# Fitting a minibinder to a TIGR03067 domain

An exposed protein strand poses a mixed chemical problem: its backbone needs hydrogen-bond partners, while the side chains around it range from greasy to charged. Here a 76-residue minibinder meets such a site on a TIGR03067 domain-containing protein from a Planctomycetota bacterium.

Target sequence: MLLLASLLALAAEPISEAGIKELKALEGDWHLERLDAEGQMTLISPNDPANRPVVAIKGTKWKIANNDKPVVVTLIDPSVTPKLIDLDLPNGDGKPNSREGIYRIEGDRLFICIHVGGGKERPAGFEKAGSEQTVQAVLIRRKD

Starting binder: MSEREEAIEELKKYAGLDEPPIGDYDLLTAKLVEVTDDEYVFDAKLERKVDGKKKEEEVRIELPKKENILRIYFKN

Folding the sequences together gives this model.
């Protein structure tokens, strides 16, 4: 009973019909093109796409390269501005590590910005890259 | 080809100056300021839109000679 109630509380905000359609549209393989973390922006060369990390999106489970544990989407809402995405990031102790964020899509690119700093929550917009309070990622859809 | 010209050509491979490979940033200027055994170093300016306004950011760019990555550090 208590475990079931806890699971229901965690899923109290199920992904909307629009969010489900959005996940289906995002499905497929992407390359990590840019990662902004810890005050640094890192671009990964387009001239060596075979060595760019692949992100495989299937539903809420996003598998990054050869990592054993997926990133899990716990919220995605394209009906508001900025569009919302929450990601449960894997960690070493196996406990939930949910991060509140926003995303946008421009052509074949998916931009994600999540809060990682101490204190408070969801970014209000795409802040300057290299902030210590956020991690940003840019994915580009893999062309085969 | 001079070392300066070589460094700029390598930078262009990442900047994709006709498409924003830096996401919402455009590369405005880049000046080669240091060459080491392992990397080219540039002082550069990026530009992005914030709430419809353009804003310039001063950055240090480190371009490793042996890796397929580019590192950018914001100076503020």

All structures and binding effects are model predictions, and experiments might show otherwise.

At the start, the binder's fourth strand and the preceding loop pair with the backbone of target M41, L43 and S45. Each variant is compared with the parent sequence, the best design so far, and only improvements carry forward. Residues belong to the binder unless marked as the target's.

## L70Y/F74V

Problem: What is the expected effect of L70Y/F74V on binding?

Solution: It is expected to diminish binding. In the parent sequence, L70 rests on target L43, and F74 on target M41, A129 and G130. The variant has no reliable pose, so neither the bulkier tyrosine nor the smaller valine can be singled out.

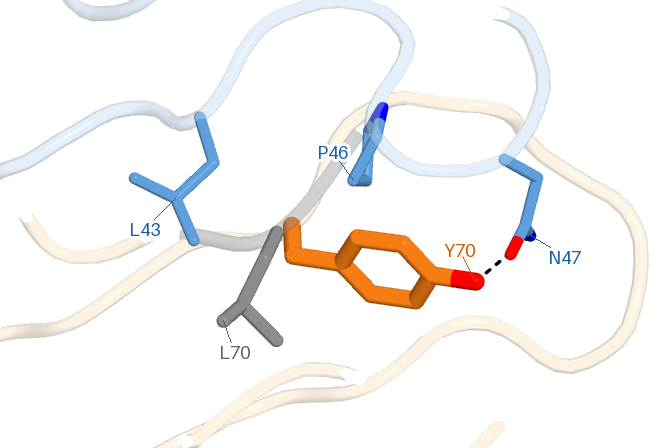
L70Y beside target L43, P46 and N47, with the old side chain gray, the new one orange and target residues blue. Only one of the repeated predictions is pictured each time, with dashes for its possible hydrogen bonds; the discussion ignores those that don't recur across predictions.

## E57D/L70I

Problem: What verdict would you give E57D/L70I?

Solution: Neutral; predicted binding is flat. Isoleucine preserves the backbone bond and nonpolar contact with target L43. The shorter D57 still touches target K128 but loses their salt bridge, suggesting that this charge pair is dispensable.

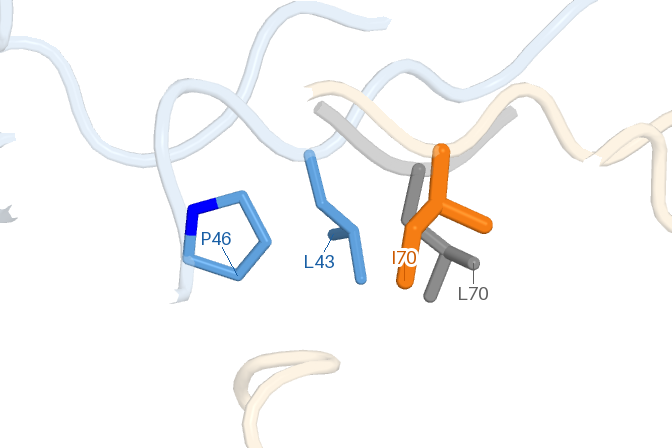
L70I beside target L43 and P46.

## G23S/N68K

Problem: A colleague thinks G23S/N68K binds more poorly than the parent sequence. Do you agree?

Solution: No, predicted binding is comparable. S23 gains a hydrogen bond to target R34 as I22 loses one. K68 gives up target D48 but keeps its backbone pairing with target S45.

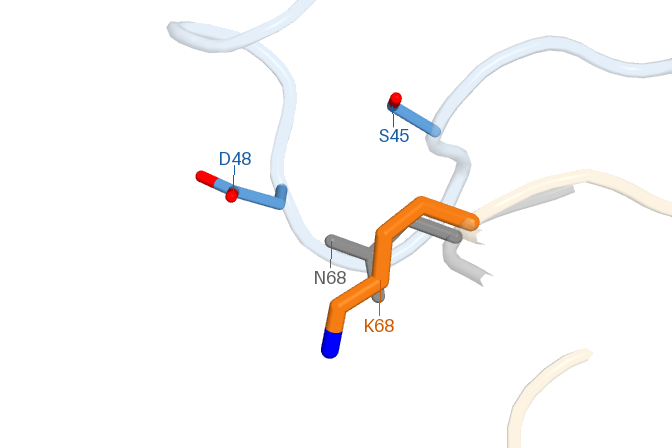
N68K beside target S45 and D48.

## P21E/L70K

Problem: How should P21E/L70K affect binding?

Solution: Binding is expected to weaken. Both mutations put charge near target L43, which L70 covers and P21 grazes. That may suit a nonpolar surface poorly, though no dependable pose emerges to confirm it.

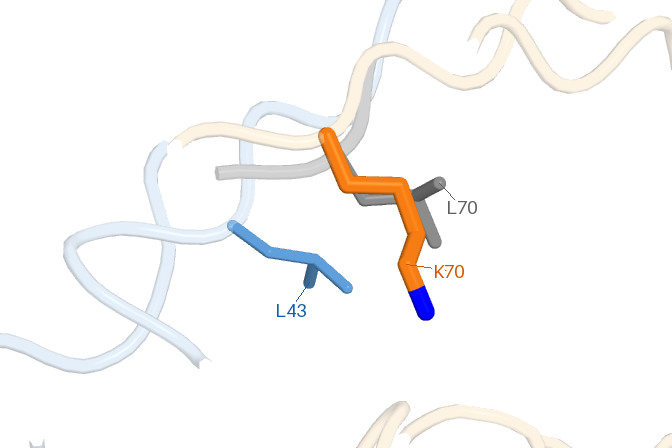
L70K beside target L43.

## E57Y/I69V

Problem: How would you judge E57Y/I69V?

Solution: Favourable; predicted binding goes up, and both mutations carry forward. Y57 loses the salt bridge but stays against target K128, perhaps because a ring suits lysine's hydrocarbon stem. V69 gives up packing on target I44, while Y14 and N68 gain hydrogen bonds to target N47. Either mutation could be responsible.

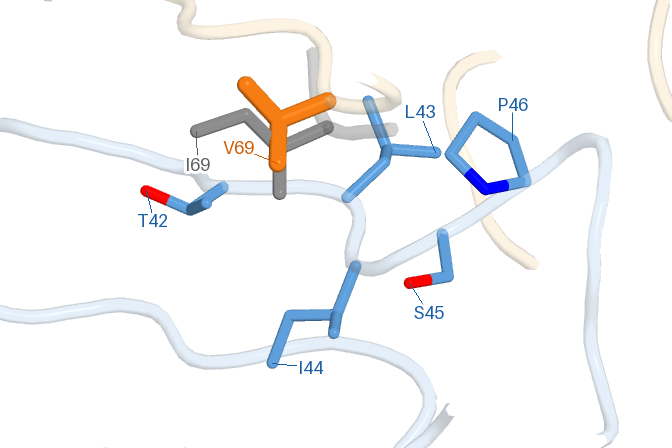
I69V beside target residues T42 through P46.

## N68T/F74I

Problem: Is it true that N68T/F74I binds more poorly than the parent sequence?

Solution: Yes, it is predicted to bind far more poorly. N68 bonds to target S45 and N47, while F74 pairs with target G39 and lies against target M41, K128 and A129. Changing both may loosen the strand's two ends, but the variant yields no trustworthy pose.

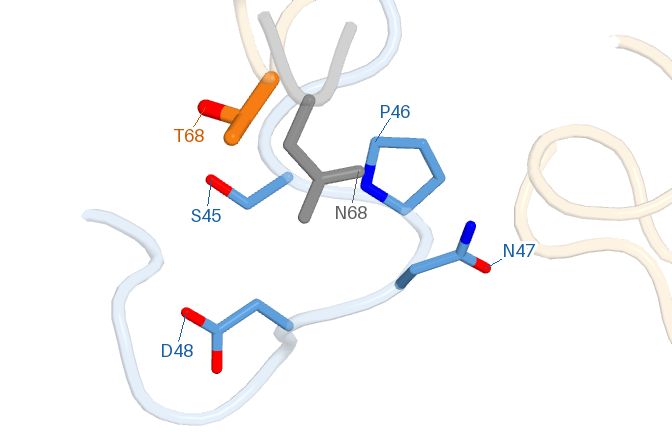
N68T beside target residues S45 through D48.

## G23A/R48K

Problem: What effect do you expect from G23A/R48K?

Solution: It is expected to enhance binding, and both mutations are kept. Glycine has no steady contact, whereas alanine meets target R109 and F111 and may also stiffen the loop. K48 bonds to the backbone of target F126 instead of E127, despite the nearby positive charge of target R104. Their contributions cannot be separated.

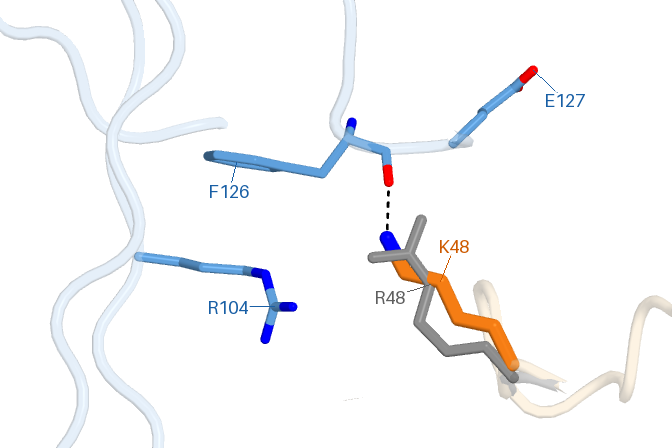
R48K near target R104, F126 and E127, with the old binder overlaid on the new pose.

## Y25F/N68K

Problem: What is your verdict on Y25F/N68K?

Solution: Unfavourable; predicted binding falls sharply. F25 still touches target M41 without tyrosine's hydroxyl, but K68 loses asparagine's hold on target N47. Elsewhere, A23 and D24 leave target F111, and D24 loses its salt bridge to target R34, so two regions may suffer.

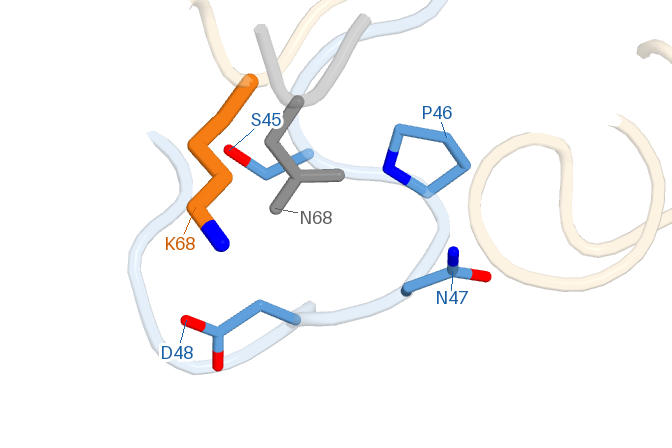
N68K beside target residues S45 through D48.

## D24G/K48R

Problem: Your colleague suspects that D24G/K48R weakens binding. Does it?

Solution: Yes, the predicted loss is large. Glycine removes the salt bridges to target R34 and R104 and the packing on target F111. R48 loses the bond to target F126. Since it merely restores an earlier residue, the missing carboxylate is the likelier main cause.

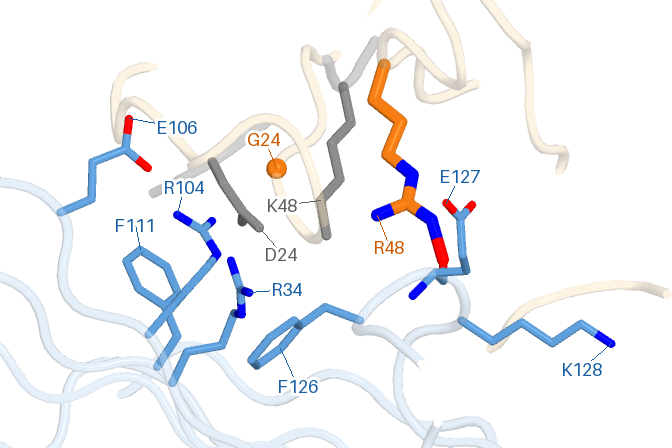
D24G/K48R with target residues including R34, R104, F111 and F126.

## Y25I/F74M

Problem: What should Y25I/F74M do to binding?

Solution: It is expected to diminish binding greatly. Both original rings lie on target M41, and neither replacement does. The pose shifts and D24 loses both salt bridges, suggesting that side-chain shape matters here as well as greasiness.

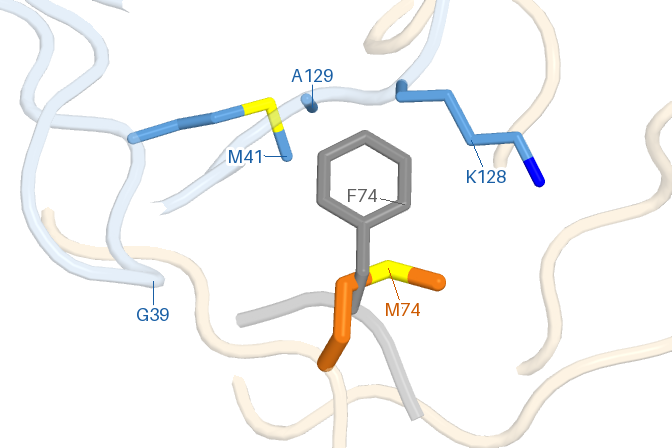
F74M beside target G39, M41, K128 and A129.

## Y14W/V69L

Problem: How would you rate Y14W/V69L?

Solution: Unfavourable; modelled binding drops steeply. Y14 touches target P46 and hydrogen-bonds to target N47, whereas the larger tryptophan settles on target L43. Position 69 makes only glancing contact either way. N68 also loses packing on target N47, which points to a disturbed fit around that loop.

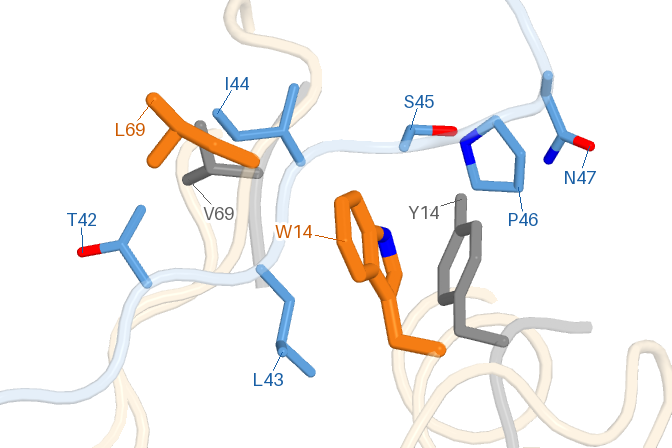
Y14W/V69L beside target residues T42 through N47.

## Y25G/F74I

Problem: Does Y25G/F74I bind more poorly than the parent sequence, as a colleague suggests?

Solution: Yes, according to the prediction. Glycine has no side chain to offer target M41, and I74 only brushes it while losing the backbone bond to target G39. Again, this patch seems to prefer the rings.

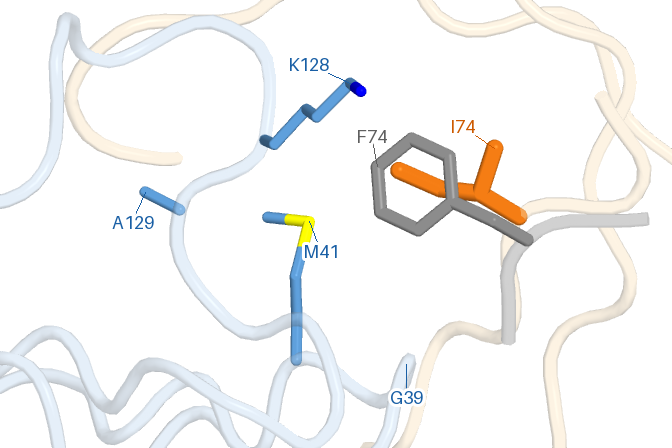
F74I beside target G39, M41, K128 and A129.

## K13L/E39M

Problem: What is the expected effect of K13L/E39M?

Solution: It is expected to enhance binding, and the variant becomes the parent sequence. K13 only grazes target N47, and neither new residue steadily touches the target, so direct contacts do not explain the gain. The effect may be indirect: A15's backbone now bonds to target N47, and L17 meets target P46.

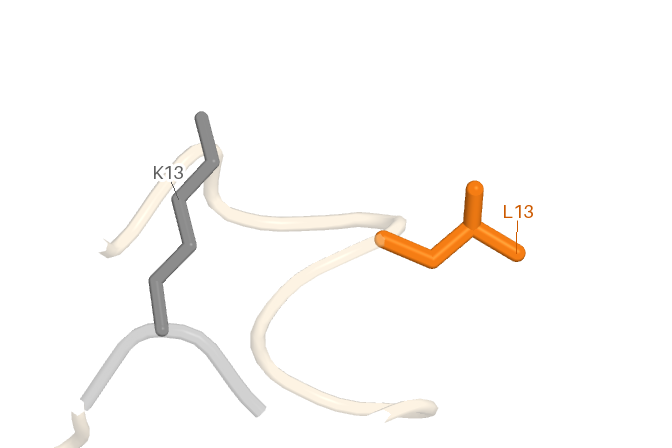
K13L with the old binder overlaid on the new pose and no target residue close enough to draw.

## D51G/N68K

Problem: What verdict does D51G/N68K deserve?

Solution: Unfavourable; predicted binding goes down. Position 51 has no lasting contact before or after. K68 retains only the backbone pairing with target S45, and both it and A15 lose their bonds to target N47, a plausible cause.

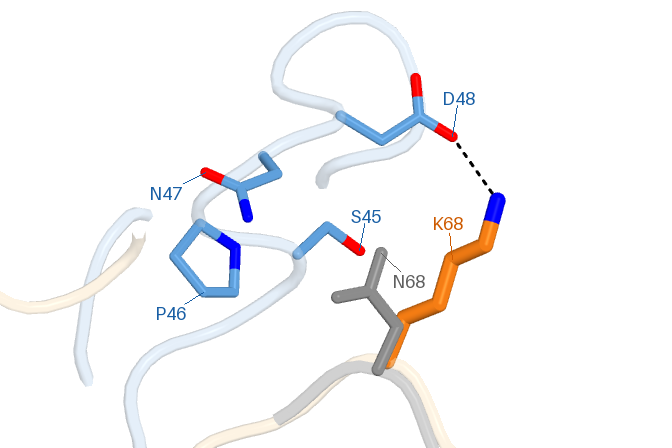
N68K beside target residues S45 through D48.

## P21K/N68K

Problem: Would you agree that P21K/N68K weakens binding?

Solution: Yes, predicted binding is much weaker. K21 abandons proline's packing on target L43 and P46. K68 trades target N47 for a salt bridge with target D48, which apparently cannot repay the combined losses.

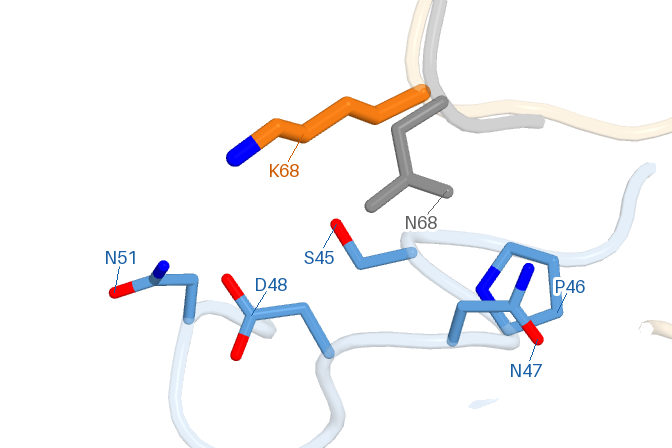
N68K beside target S45 through D48 and N51.

## L17K/V69A

Problem: How do you expect L17K/V69A to change binding?

Solution: A large decrease is expected. Charged K17 loses leucine's contacts with target P46 and N47, and the smaller A69 no longer reaches target T42. Either loss of nonpolar packing could contribute.

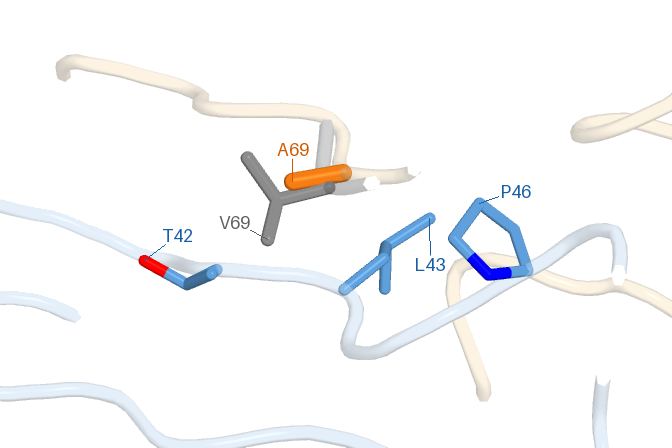
V69A beside target T42, L43 and P46.

## N68K/Y73K

Problem: How would you judge N68K/Y73K?

Solution: Unfavourable; computed binding declines. K68 again lets go of target N47, while K73 touches target Q40 without tyrosine's hydrogen bond. Lysine can donate hydrogen bonds, but its geometry seems a poor substitute in this parent sequence.

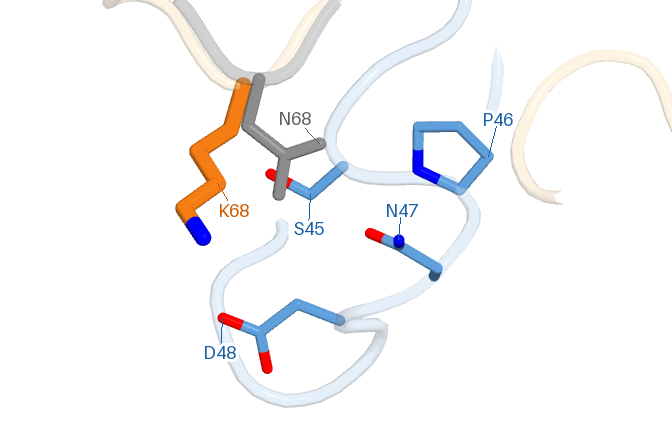
N68K beside target residues S45 through D48.

## L70Q/R71K

Problem: A colleague expects L70Q/R71K to bind more poorly. What is your opinion?

Solution: The prediction agrees, by a wide margin. Polar Q70 loses both packing and backbone pairing with target L43, and the binder adopts a different pose. R71 has only marginal contacts to lose, so removing leucine is the likelier cause.

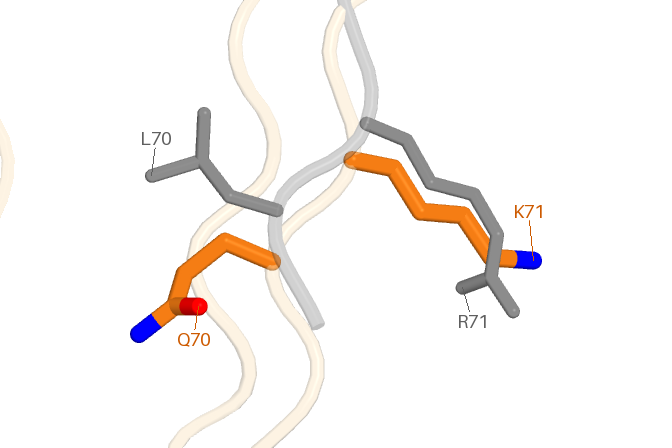
L70Q/R71K with the old binder overlaid on the new pose and no target residue close enough to draw.

## K48E/N68S

Problem: What effect should K48E/N68S have?

Solution: It is expected to diminish binding greatly. Glutamate removes a like charge near target R104, but loses the bonds to the backbone of target F126 and E127, probably because it cannot donate to carbonyls. S68 meanwhile bonds to target D48 instead of N47.

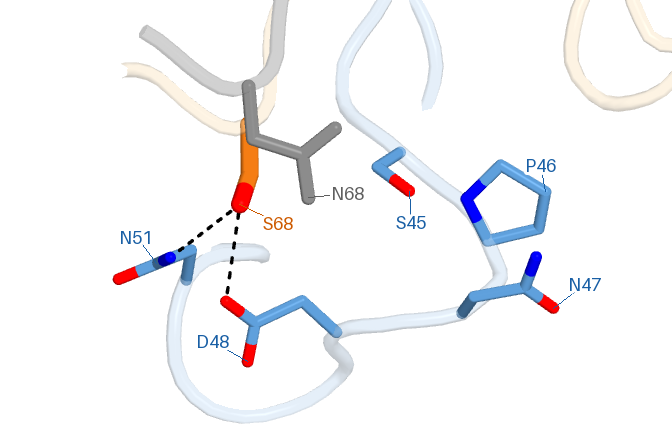
N68S beside target S45 through D48 and N51.

## The resulting design

The best design is the K13L/E39M variant, which also inherits E57Y/I69V and G23A/R48K. Its predicted binding is far better than the start's, and its interface is modelled with confidence.

Final sequence: MSEREEAIEELKLYAGLDEPPIADYDLLTAKLVEVTDDMYVFDAKLEKKVDGKKKEYEVRIELPKKENVLRIYFKN

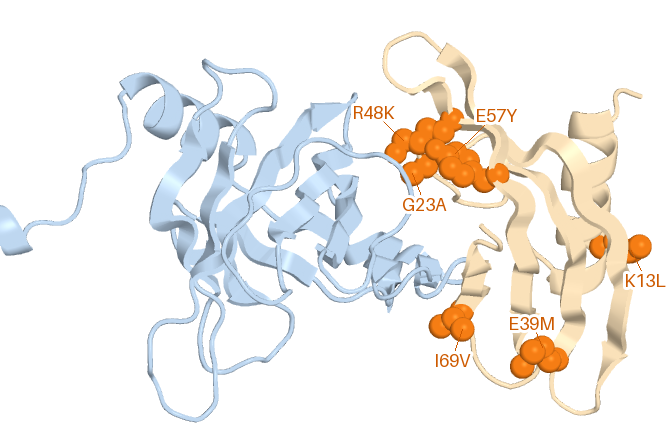
The final complex, with the target pale blue, the binder pale orange and the side chains that differ from the start as orange spheres.

## What this target wants

The predictions favour a strand pairing in which N68, L70, I72 and F74 bond to the backbone of target S45, L43, M41 and G39, respectively. Because mutations come in pairs, individual side-chain preferences remain inferences.

Target L43 appears to suit leucine or isoleucine at position 70, with P21 nearby, and target M41 suits the rings of Y25 and F74. The basic patch of target R34 and R104 favours acidic D24, beside a small nonpolar A23 on target F111. A hydrogen-bond donor at 48 and tyrosine at 57 engage target F126 through K128. At the strand's other end, L17 covers target P46, while N68 and the A15 backbone bond to target N47.

The predictions argue against polar or charged residues at 70, lysine at 17 or 21, tryptophan at 14, and removing the acid at 24 or the rings at 25 and 74. They also favour keeping N68: lysine is tolerated in an early variant, but once the bond to target N47 forms, every variant that replaces this asparagine fares worse.